Redesigning a nanobody against a Vagococcus YozE SAM-like protein

The target is a YozE SAM-like domain-containing protein from Vagococcus, and the sequence here may be a single domain of it. The site combines a helical surface, where acidic side chains lie among hydrophobic ones, with the loop at the end of the chain.

Target sequence: MRSFYDYILSQRQARIDTARSRLCEAIAQDSQFPKHDSSYHRISSYLEDYGDYVETMDVFDLLWEDYLIATKQTDSKY

The binder is a nanobody (VHH), which starts as: DVQLQESGGGLVQAGGSLRLSCAASGSVSGFHYMGWWRQAPGKEREFVARIYSSGSTSLADSVKGRFTISIDSAENTLALQMNRLKPEDTAVYYCFAVGERLYWGQGTQVTVSS

Predicted structure:
């Protein structure tokens, strides 16, 4: 299971300037990011407390949803 | 284990309104947030709205001022009030919830005719 941080590294698109790509790049360069954590609560709290680079938490939530889908952390009934 | 079931979709003329509902089999108080996506044929999934456990909401720019998201925790239901509908709102609408996992329903079709 990939961590959220490893997922973010896979989503970096340095040549694309969107809110999504800017957040991916900022997280990748944050040396204090909790790289092995996969808890939504702990990661979202970290970003709220220490993520001065976060424009809005909406972008994080979009990335989080993409992460859960990509790593199959979904209800498999569908 | 949580199951989500959407209802309230249908055919409506442009300018009309629809109210979508999403029934949850588990407690909605355990989620970080719930929301709606939509997907039109041949297009990627598009975020529509979220409501957080705090009661805060977020809406996509394309629906701000027209759609309202709400939750009735007593009835374990999520609602999306859709006003001033446009043909470009035509899509399958999916209810979703984020807790430890991502849960989503089967979807309900909304078709807006001009």
């Amino acid at each position: 299971m990939r961590s959220f941080y490893d997922y973010i590294l896979s989503q970096r698109q340095a040549r694309i300037d969107t809110a999504r790509s800017r957040l991916c790049e900022a997280i990748a360069q944050d040396s204090q990011f909790p790289k092995h954590d996969s808890s939504y609560h702990r990661i979202s709290s970290y970003l709220e407390d220490y993520g001065d680079y976060v424009e809005t938490m909406d972008v994080f939530d979009l990335l989080w949803e993409d992460y859960l889908i990509a790593t199959k952390q979904t209800d498999s009934k569908y | 284990d949580v199951q989500l079931q959407e209802s309230g979709g249908g055919l409506v003329q442009a300018g009309g309104s629809l109210r979508l509902s999403c029934a949850a089999s588990g407690s909605v108080s355990g989620f970080h947030y719930m929301g709606w996506w939509r997907q039109a044929p041949g297009k990627e999934r598009e975020f529509v709205a979220r409501i957080y456990s705090s009661g805060s909401t977020s809406l996509a720019d394309s629906v701000k001022g027209r759609f309202t998201i709400s939750i009735d925790s007593a009835e374990n239901t999520l609602a999306l009030q859709m006003n001033r509908l446009k043909p470009e709102d035509t899509a399958v609408y999916y209810c979703f919830a984020v807790g430890e996992r991502l849960y989503w329903g089967q979807g309900t079709q909304v078709t807006v005719s001009s």

Numbering is sequential along each chain and follows no antibody scheme. The target's helices supply Tyr40, His41 and much of the stretch from Met57 to Ile69, including the acidic Asp58, Asp61, Glu65 and Asp66. The loop portion of the site runs from Gln73 to Tyr78.

All structures and outcomes here are computed predictions, not measurements, and real binding may differ. Each candidate is made from the working design, meaning the best so far, and is compared with it.

1. Problem: Binder Ser58, in CDR2, hydrogen-bonds to target Asp58. What does the replacement S58R do? Solution: It is predicted to be damaging, and the starting design stays. Arg58 lies against target Asp58 and forms a salt bridge with it, while binder Arg50 loses contact with target Leu62. A second long, positive side chain may disturb its neighbour enough to outweigh the new charge pair.

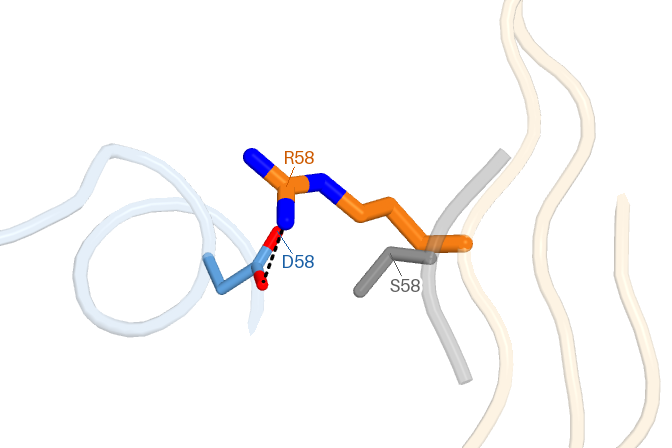
S58R beside target Asp58, with the old side chain in gray, the new one in orange and the target in blue. Throughout, dashed lines are the polar contacts of just the one model drawn; the text follows the consensus of the predictions, so the two can differ.

2. Problem: Binder Leu102, in CDR3, rests against target Leu68, Ile69 and Thr74, and its backbone hydrogen-bonds to those of target Gln73 and Asp75. How does L102Q fare? Solution: The predicted loss is large, so leucine stays. The complex cannot be modelled with confidence, leaving no new contacts to inspect. A polar amide is probably a poor substitute for leucine on this hydrophobic patch.

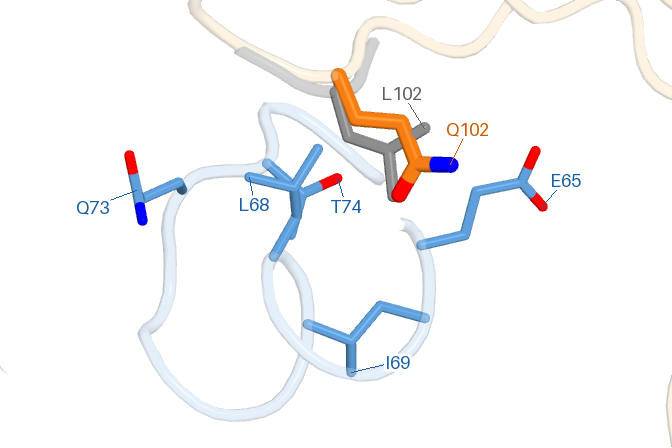
L102Q with target Glu65, Leu68, Ile69, Gln73 and Thr74.

3. Problem: Binder Arg50, in CDR2, touches target Asp61 and Leu62 and forms a salt bridge with Glu65. What follows from R50K? Solution: This candidate comes out ahead in the prediction and becomes the working design. Lys50 forms salt bridges with target Asp58 and Asp61, although binder Trp37 loses contact with target Ile69, and binder Phe47 with target Leu62. The charge is unchanged, so the likely explanation is geometric: lysine's compact tip may suit these aspartates better than arginine's broad, flat one.

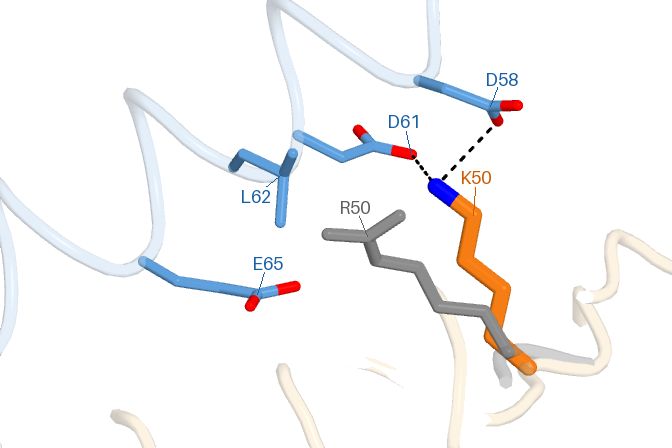
R50K among target Asp58, Asp61, Leu62 and Glu65.

4. Problem: Binder Tyr52, in CDR2, touches and hydrogen-bonds to target Asp61, while binder Leu102 covers target Leu68, Ile69 and Thr74. What happens when Y52D and L102K are made together? Solution: The candidate is predicted to bind far worse, and both replacements are dropped. No reliable arrangement of the complex emerges. Aspartate could repel target Asp61, and lysine would bring a charge to a hydrophobic patch, but their effects cannot be separated here.

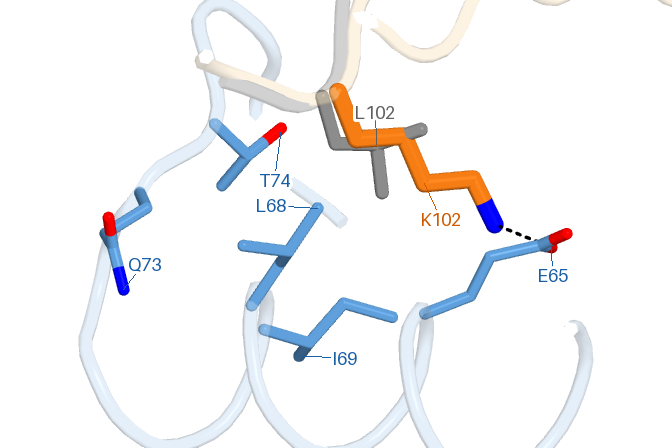
L102K with target Glu65, Leu68, Ile69, Gln73 and Thr74.

5. Problem: Y52L puts an aliphatic side chain where the binder's tyrosine meets target Asp61. How does it compare? Solution: It comes out behind in the prediction, and Tyr52 remains. Leu52 makes no lasting contact with the target, though binder Phe47 regains target Leu62. Leucine is shorter and has no hydroxyl, so the loss probably reflects the missing hydrogen bond and packing at target Asp61.

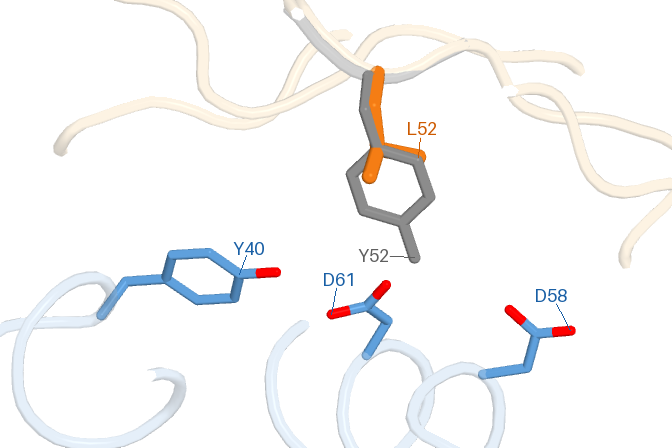
Y52L with target Tyr40, Asp58 and Asp61.

6. Problem: Binder Lys50 pairs with the charges of target Asp58 and Asp61. What is the effect of K50N? Solution: The result is a predicted loss, so lysine is kept. Asn50 only grazes target Asp61, while binder Phe47 comes to rest on target Asp58. A short, neutral amide apparently lacks the reach and charge that this acidic spot favors.

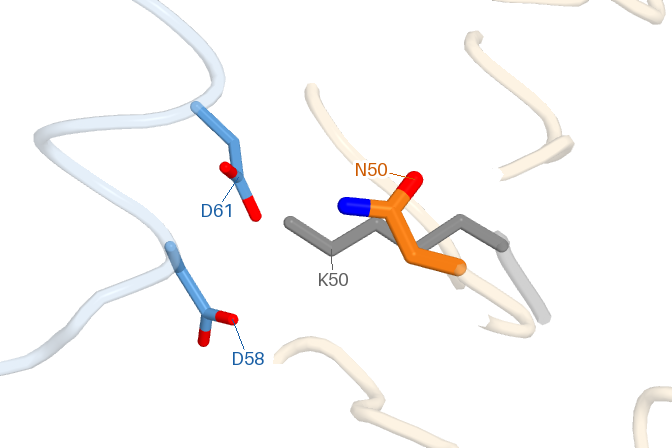
K50N near target Asp58 and Asp61.

7. Problem: Binder Tyr33, in CDR1, lies against target Tyr40, Asp61 and Glu65, hydrogen-bonding to Glu65 and to the backbone of Asp61. What does Y33Q do? Solution: It is predicted to be severely damaging and is discarded. The binder's placement becomes too uncertain to describe. Glutamine can form hydrogen bonds, but it probably cannot reproduce the broad packing surface and rigidly placed hydroxyl of tyrosine.

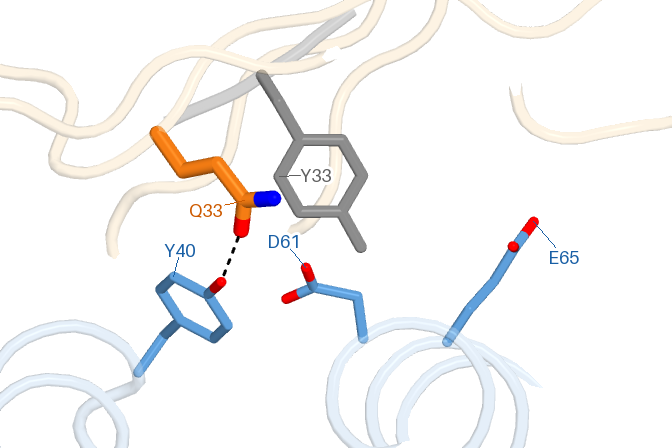
Y33Q with target Tyr40, Asp61 and Glu65.

8. Problem: Binder His32, also in CDR1, leans on target Tyr40. How does H32M turn out? Solution: The candidate is predicted to bind worse, and histidine stays. Met32 still touches target Tyr40 and also reaches His41, so the contacts do not explain the loss. Possibly a flat ring suits this aromatic surface better than a flexible chain does.

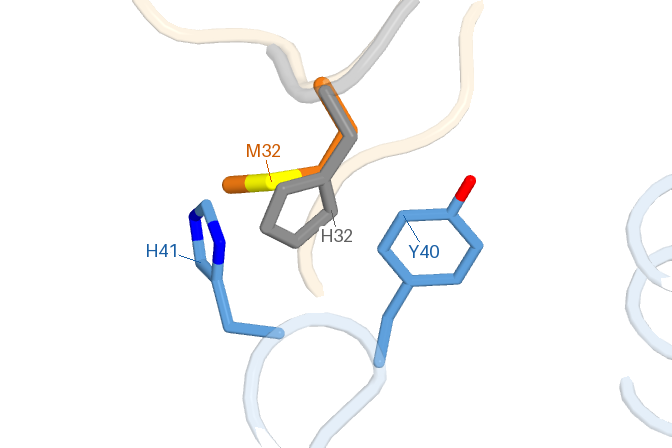
H32M beside target Tyr40 and His41.

9. Problem: Binder Lys50 bridges target Asp58 and Asp61, and binder Leu102 covers target Leu68, Ile69 and Thr74 while pairing with the loop backbone. What comes of K50R with L102I? Solution: The pair falls far behind in the prediction, and neither is kept. Arg50 forms salt bridges with target Asp58 and Glu65 but only touches Asp61. Ile102 contacts target Glu65, Leu68 and Ile69, and its backbone bonds to Gln73 and Thr74 but no longer to Asp75. Binder Phe47 regains target Leu62. Undoing the earlier lysine gain probably costs something, and the altered loop pairing may add to it.

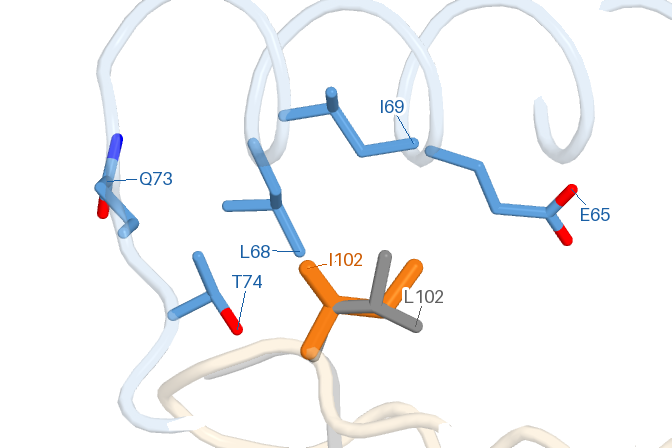
L102I with target Glu65, Leu68, Ile69, Gln73 and Thr74.

10. Problem: S58N places an amide where the binder's serine hydrogen-bonds to target Asp58. What is the outcome? Solution: A loss is predicted, and serine is retained. Asn58 keeps the hydrogen bond, while in the binder's framework Gln3 now touches target Lys77 and Gln5 bonds to target Tyr78. These contacts offer no clear cause, though the arginine result also suggests that a small residue fits best here.

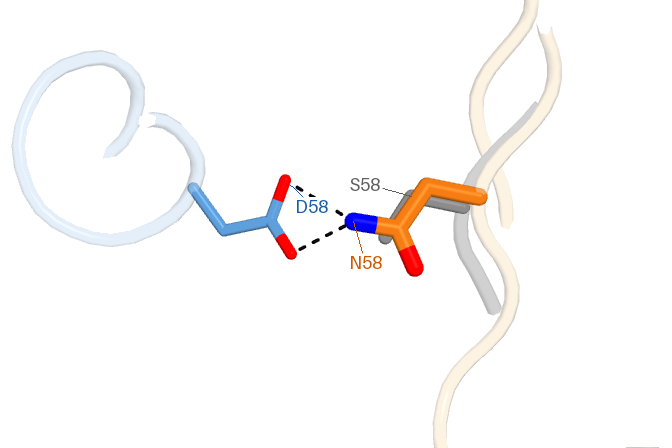
S58N beside target Asp58.

11. Problem: Binder Leu102 sits on target Leu68, Ile69 and Thr74, with backbone bonds to Gln73 and Asp75. What does L102I do alone? Solution: It is predicted to be damaging, so the working design is unchanged. Ile102 touches target Glu65, Leu68 and Thr74 and keeps the Gln73 bond, but gives up Ile69 and the Asp75 bond. Binder Val98 also meets target Glu65. Isoleucine branches closer to the backbone than leucine, which may shift CDR3 against the target loop.

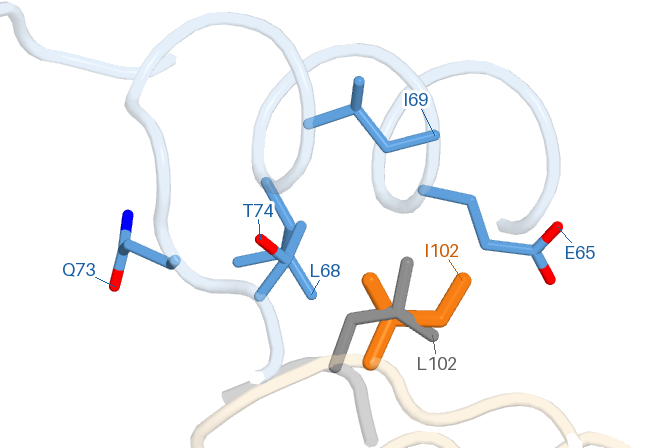
L102I among target Glu65, Leu68, Ile69, Gln73 and Thr74.

12. Problem: Binder Arg101, in CDR3, touches target Gln73 and hydrogen-bonds to the backbone of target Lys72 and Thr74. How does R101L fare? Solution: It is predicted to be advantageous and joins Lys50 in the working design. Leu101 lacks those hydrogen bonds and lies against target Gln73 and Thr74. Exposed hydrogen bonds compete with water, so nonpolar packing may be worth more here. Removing a positive charge near target Lys72 could also help.

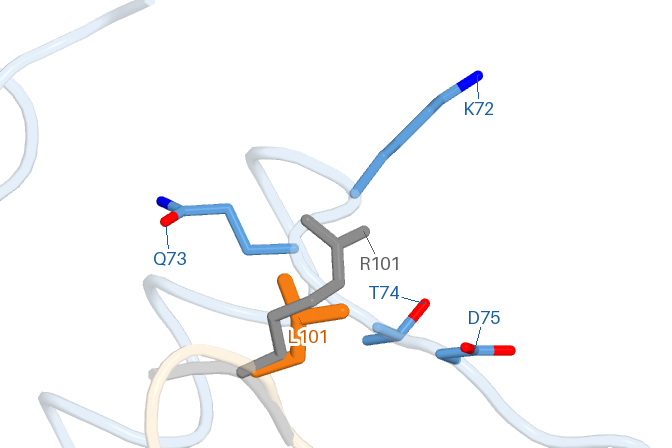
R101L along target Lys72, Gln73, Thr74 and Asp75.

13. Problem: Binder Gly30, in CDR1, has no consistent contact with the target. What does G30N do? Solution: It is predicted to be tolerated, with about the same result as glycine, and is not carried forward. Asn30 also finds no lasting partner, probably because this position lies outside the interface.

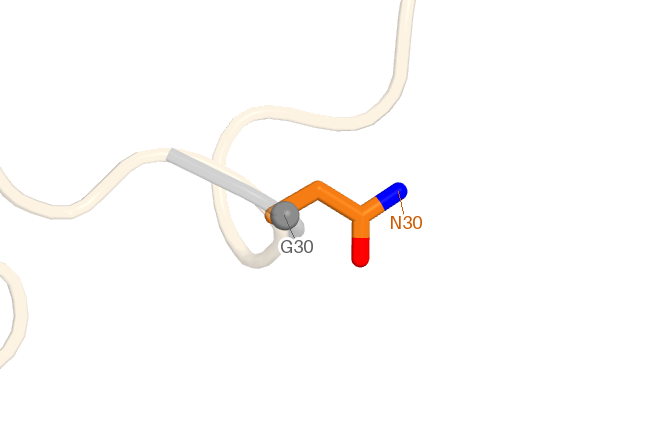
G30N, with no target residue near enough to be drawn.

14. Problem: Binder Ser58 still hydrogen-bonds to target Asp58. How does S58R compare now that the binder carries Lys50 and Leu101? Solution: It again comes out behind in the prediction and is set aside. Arg58 forms a salt bridge with target Asp58, and no contact elsewhere is lost. Disturbing binder Arg50 therefore cannot be the general explanation. The cost of accommodating a larger side chain would fit both the arginine and asparagine results.

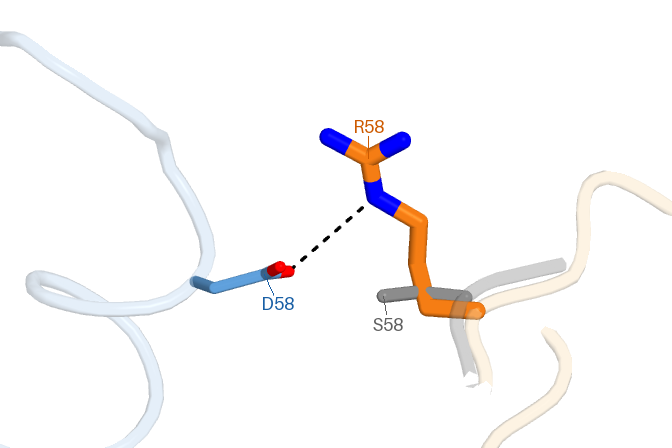
S58R next to target Asp58.

15. Problem: Binder Phe96, at the start of CDR3, rests on target Glu65. What follows from F96Y? Solution: The two designs come out about level in the prediction, and phenylalanine stays. Tyr96 makes the same contact with target Glu65, suggesting that the ring provides the packing and the hydroxyl adds little.

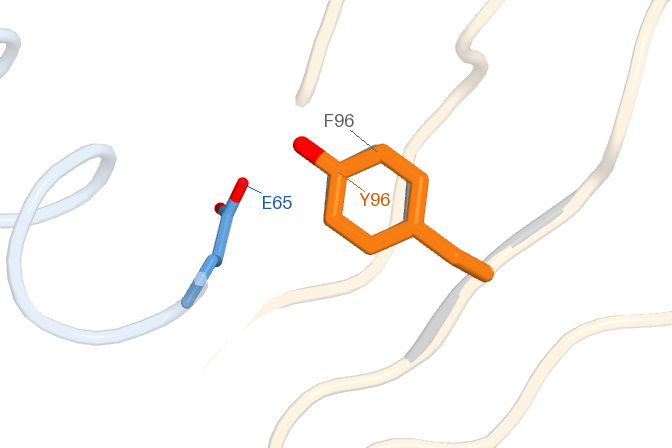
F96Y beside target Glu65.

16. Problem: Binder Tyr33 contacts target Tyr40 and both touches and hydrogen-bonds to Asp61 and Glu65. What happens with Y33K? Solution: A large loss is predicted, and tyrosine remains. The modelled complex is too uncertain to yield contacts. As with glutamine, the missing ring and hydroxyl are the likely cause, and a positive charge near the acids does not appear to compensate.

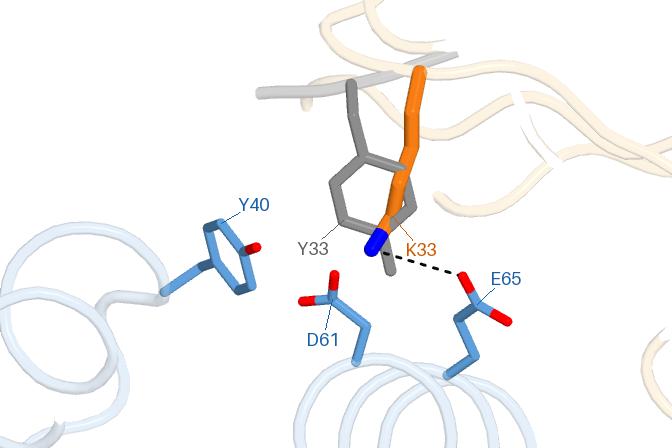
Y33K with target Tyr40, Asp61 and Glu65.

17. Problem: Binder Leu102 still covers target Leu68, Ile69 and Thr74 and pairs with the loop backbone. What does L102I do next to binder Leu101? Solution: This candidate is predicted to bind far worse and is dropped. Ile102 touches only target Glu65 and Leu68, with no backbone bonds to the loop. Binder Trp37 loses its hydrogen bond to target Glu65, binder Arg45 its salt bridge with target Asp66, and binder Leu101 its contact with target Thr74. In this setting, a small change of shape seems to unsettle the interface well beyond CDR3.

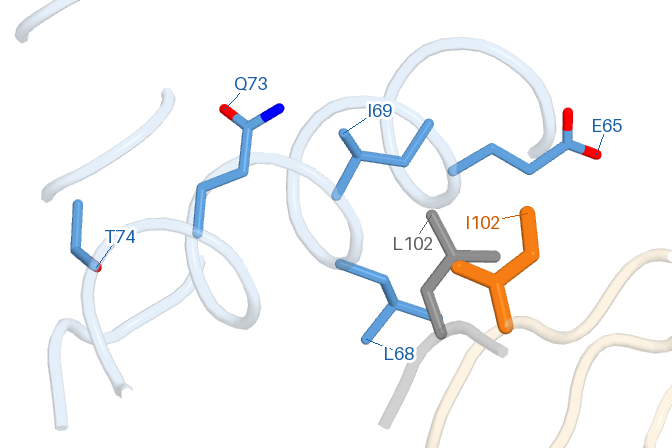
L102I near target Glu65, Leu68, Ile69, Gln73 and Thr74.

18. Problem: Binder Tyr52 continues to touch and hydrogen-bond to target Asp61. How does Y52L fare with binder Leu101 in place? Solution: The replacement is again predicted to be damaging, so tyrosine is kept. Leu52 has no stable target partner, which supports the inference that this position needs tyrosine's reach and hydrogen bonding.

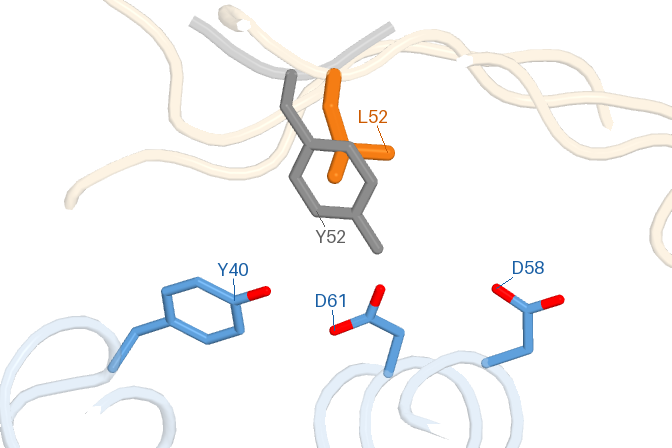
Y52L shown with target Tyr40, Asp58 and Asp61.

19. Problem: Binder Ser54, in CDR2, has no regular target contact, while binder Tyr103, in CDR3, lies against target Asp75. What comes of S54D with Y103T? Solution: Together they give a predicted gain, and both enter the working design. Asp54 likewise makes no lasting contact, whereas Thr103 hydrogen-bonds to the backbone of target Asp75. Binder Leu101 now reaches target Asp75 and binder Trp104 meets target Tyr78, although Trp104 loses a hydrogen bond to target Ser76 and binder Leu102 parts from target Thr74. The smaller threonine may let the target loop settle more favorably, but neither replacement is tested alone, so the credit cannot be assigned.

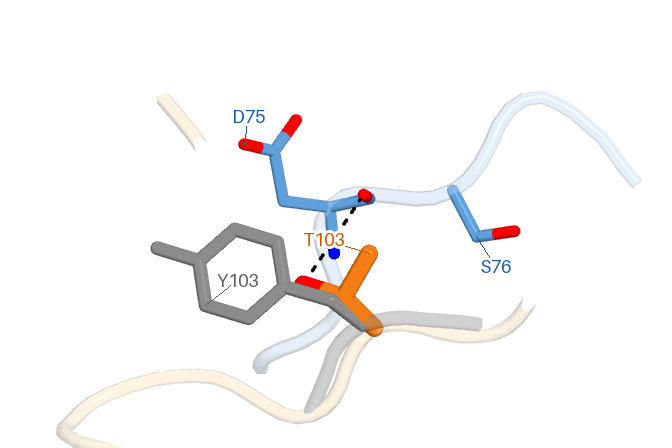
Y103T beside target Asp75 and Ser76.

The best design overall carries R50K, S54D, R101L and Y103T. It is predicted to bind far better than the starting design, and its interface is modelled with confidence.

Final sequence: DVQLQESGGGLVQAGGSLRLSCAASGSVSGFHYMGWWRQAPGKEREFVAKIYSDGSTSLADSVKGRFTISIDSAENTLALQMNRLKPEDTAVYYCFAVGELLTWGQGTQVTVSS

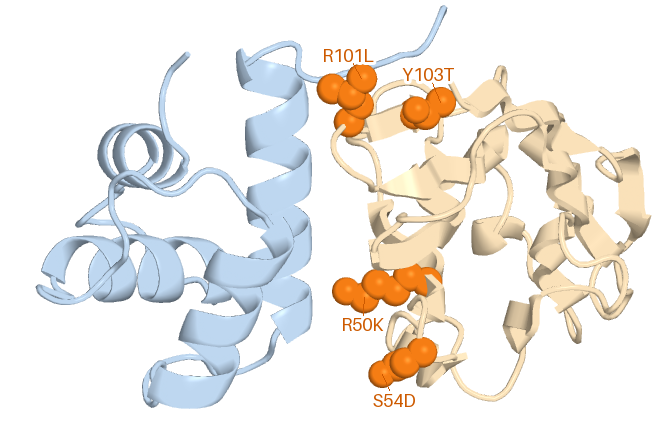
The whole final complex, with the target in pale blue, the binder in pale orange and the side chains that differ from the start as orange spheres.

On the target's acidic helical surface, the predictions favor precisely placed side chains over simply adding positive charge. They favor binder Tyr33 across target Tyr40, Asp61 and Glu65, binder Lys50 between target Asp58 and Asp61, and binder Tyr52 bonded to target Asp61. Histidine is preferred to methionine at binder position 32, a small serine suits 58, and either phenylalanine or tyrosine serves at 96. Binder Trp37 and Arg45 also engage target Glu65 and Asp66, though neither is varied.

Where the target's helix gives way to its loop, the predictions favor binder Leu102 on target Leu68 and Ile69, with its backbone paired to target Gln73 and Asp75. Leucine is preferred to arginine at binder position 101, and binder Thr103 is favored in combination with Asp54. The binder changes they argue against are glutamine or lysine at 33, arginine or asparagine at 50 and 58, leucine at 52, and a polar or differently branched side chain at 102.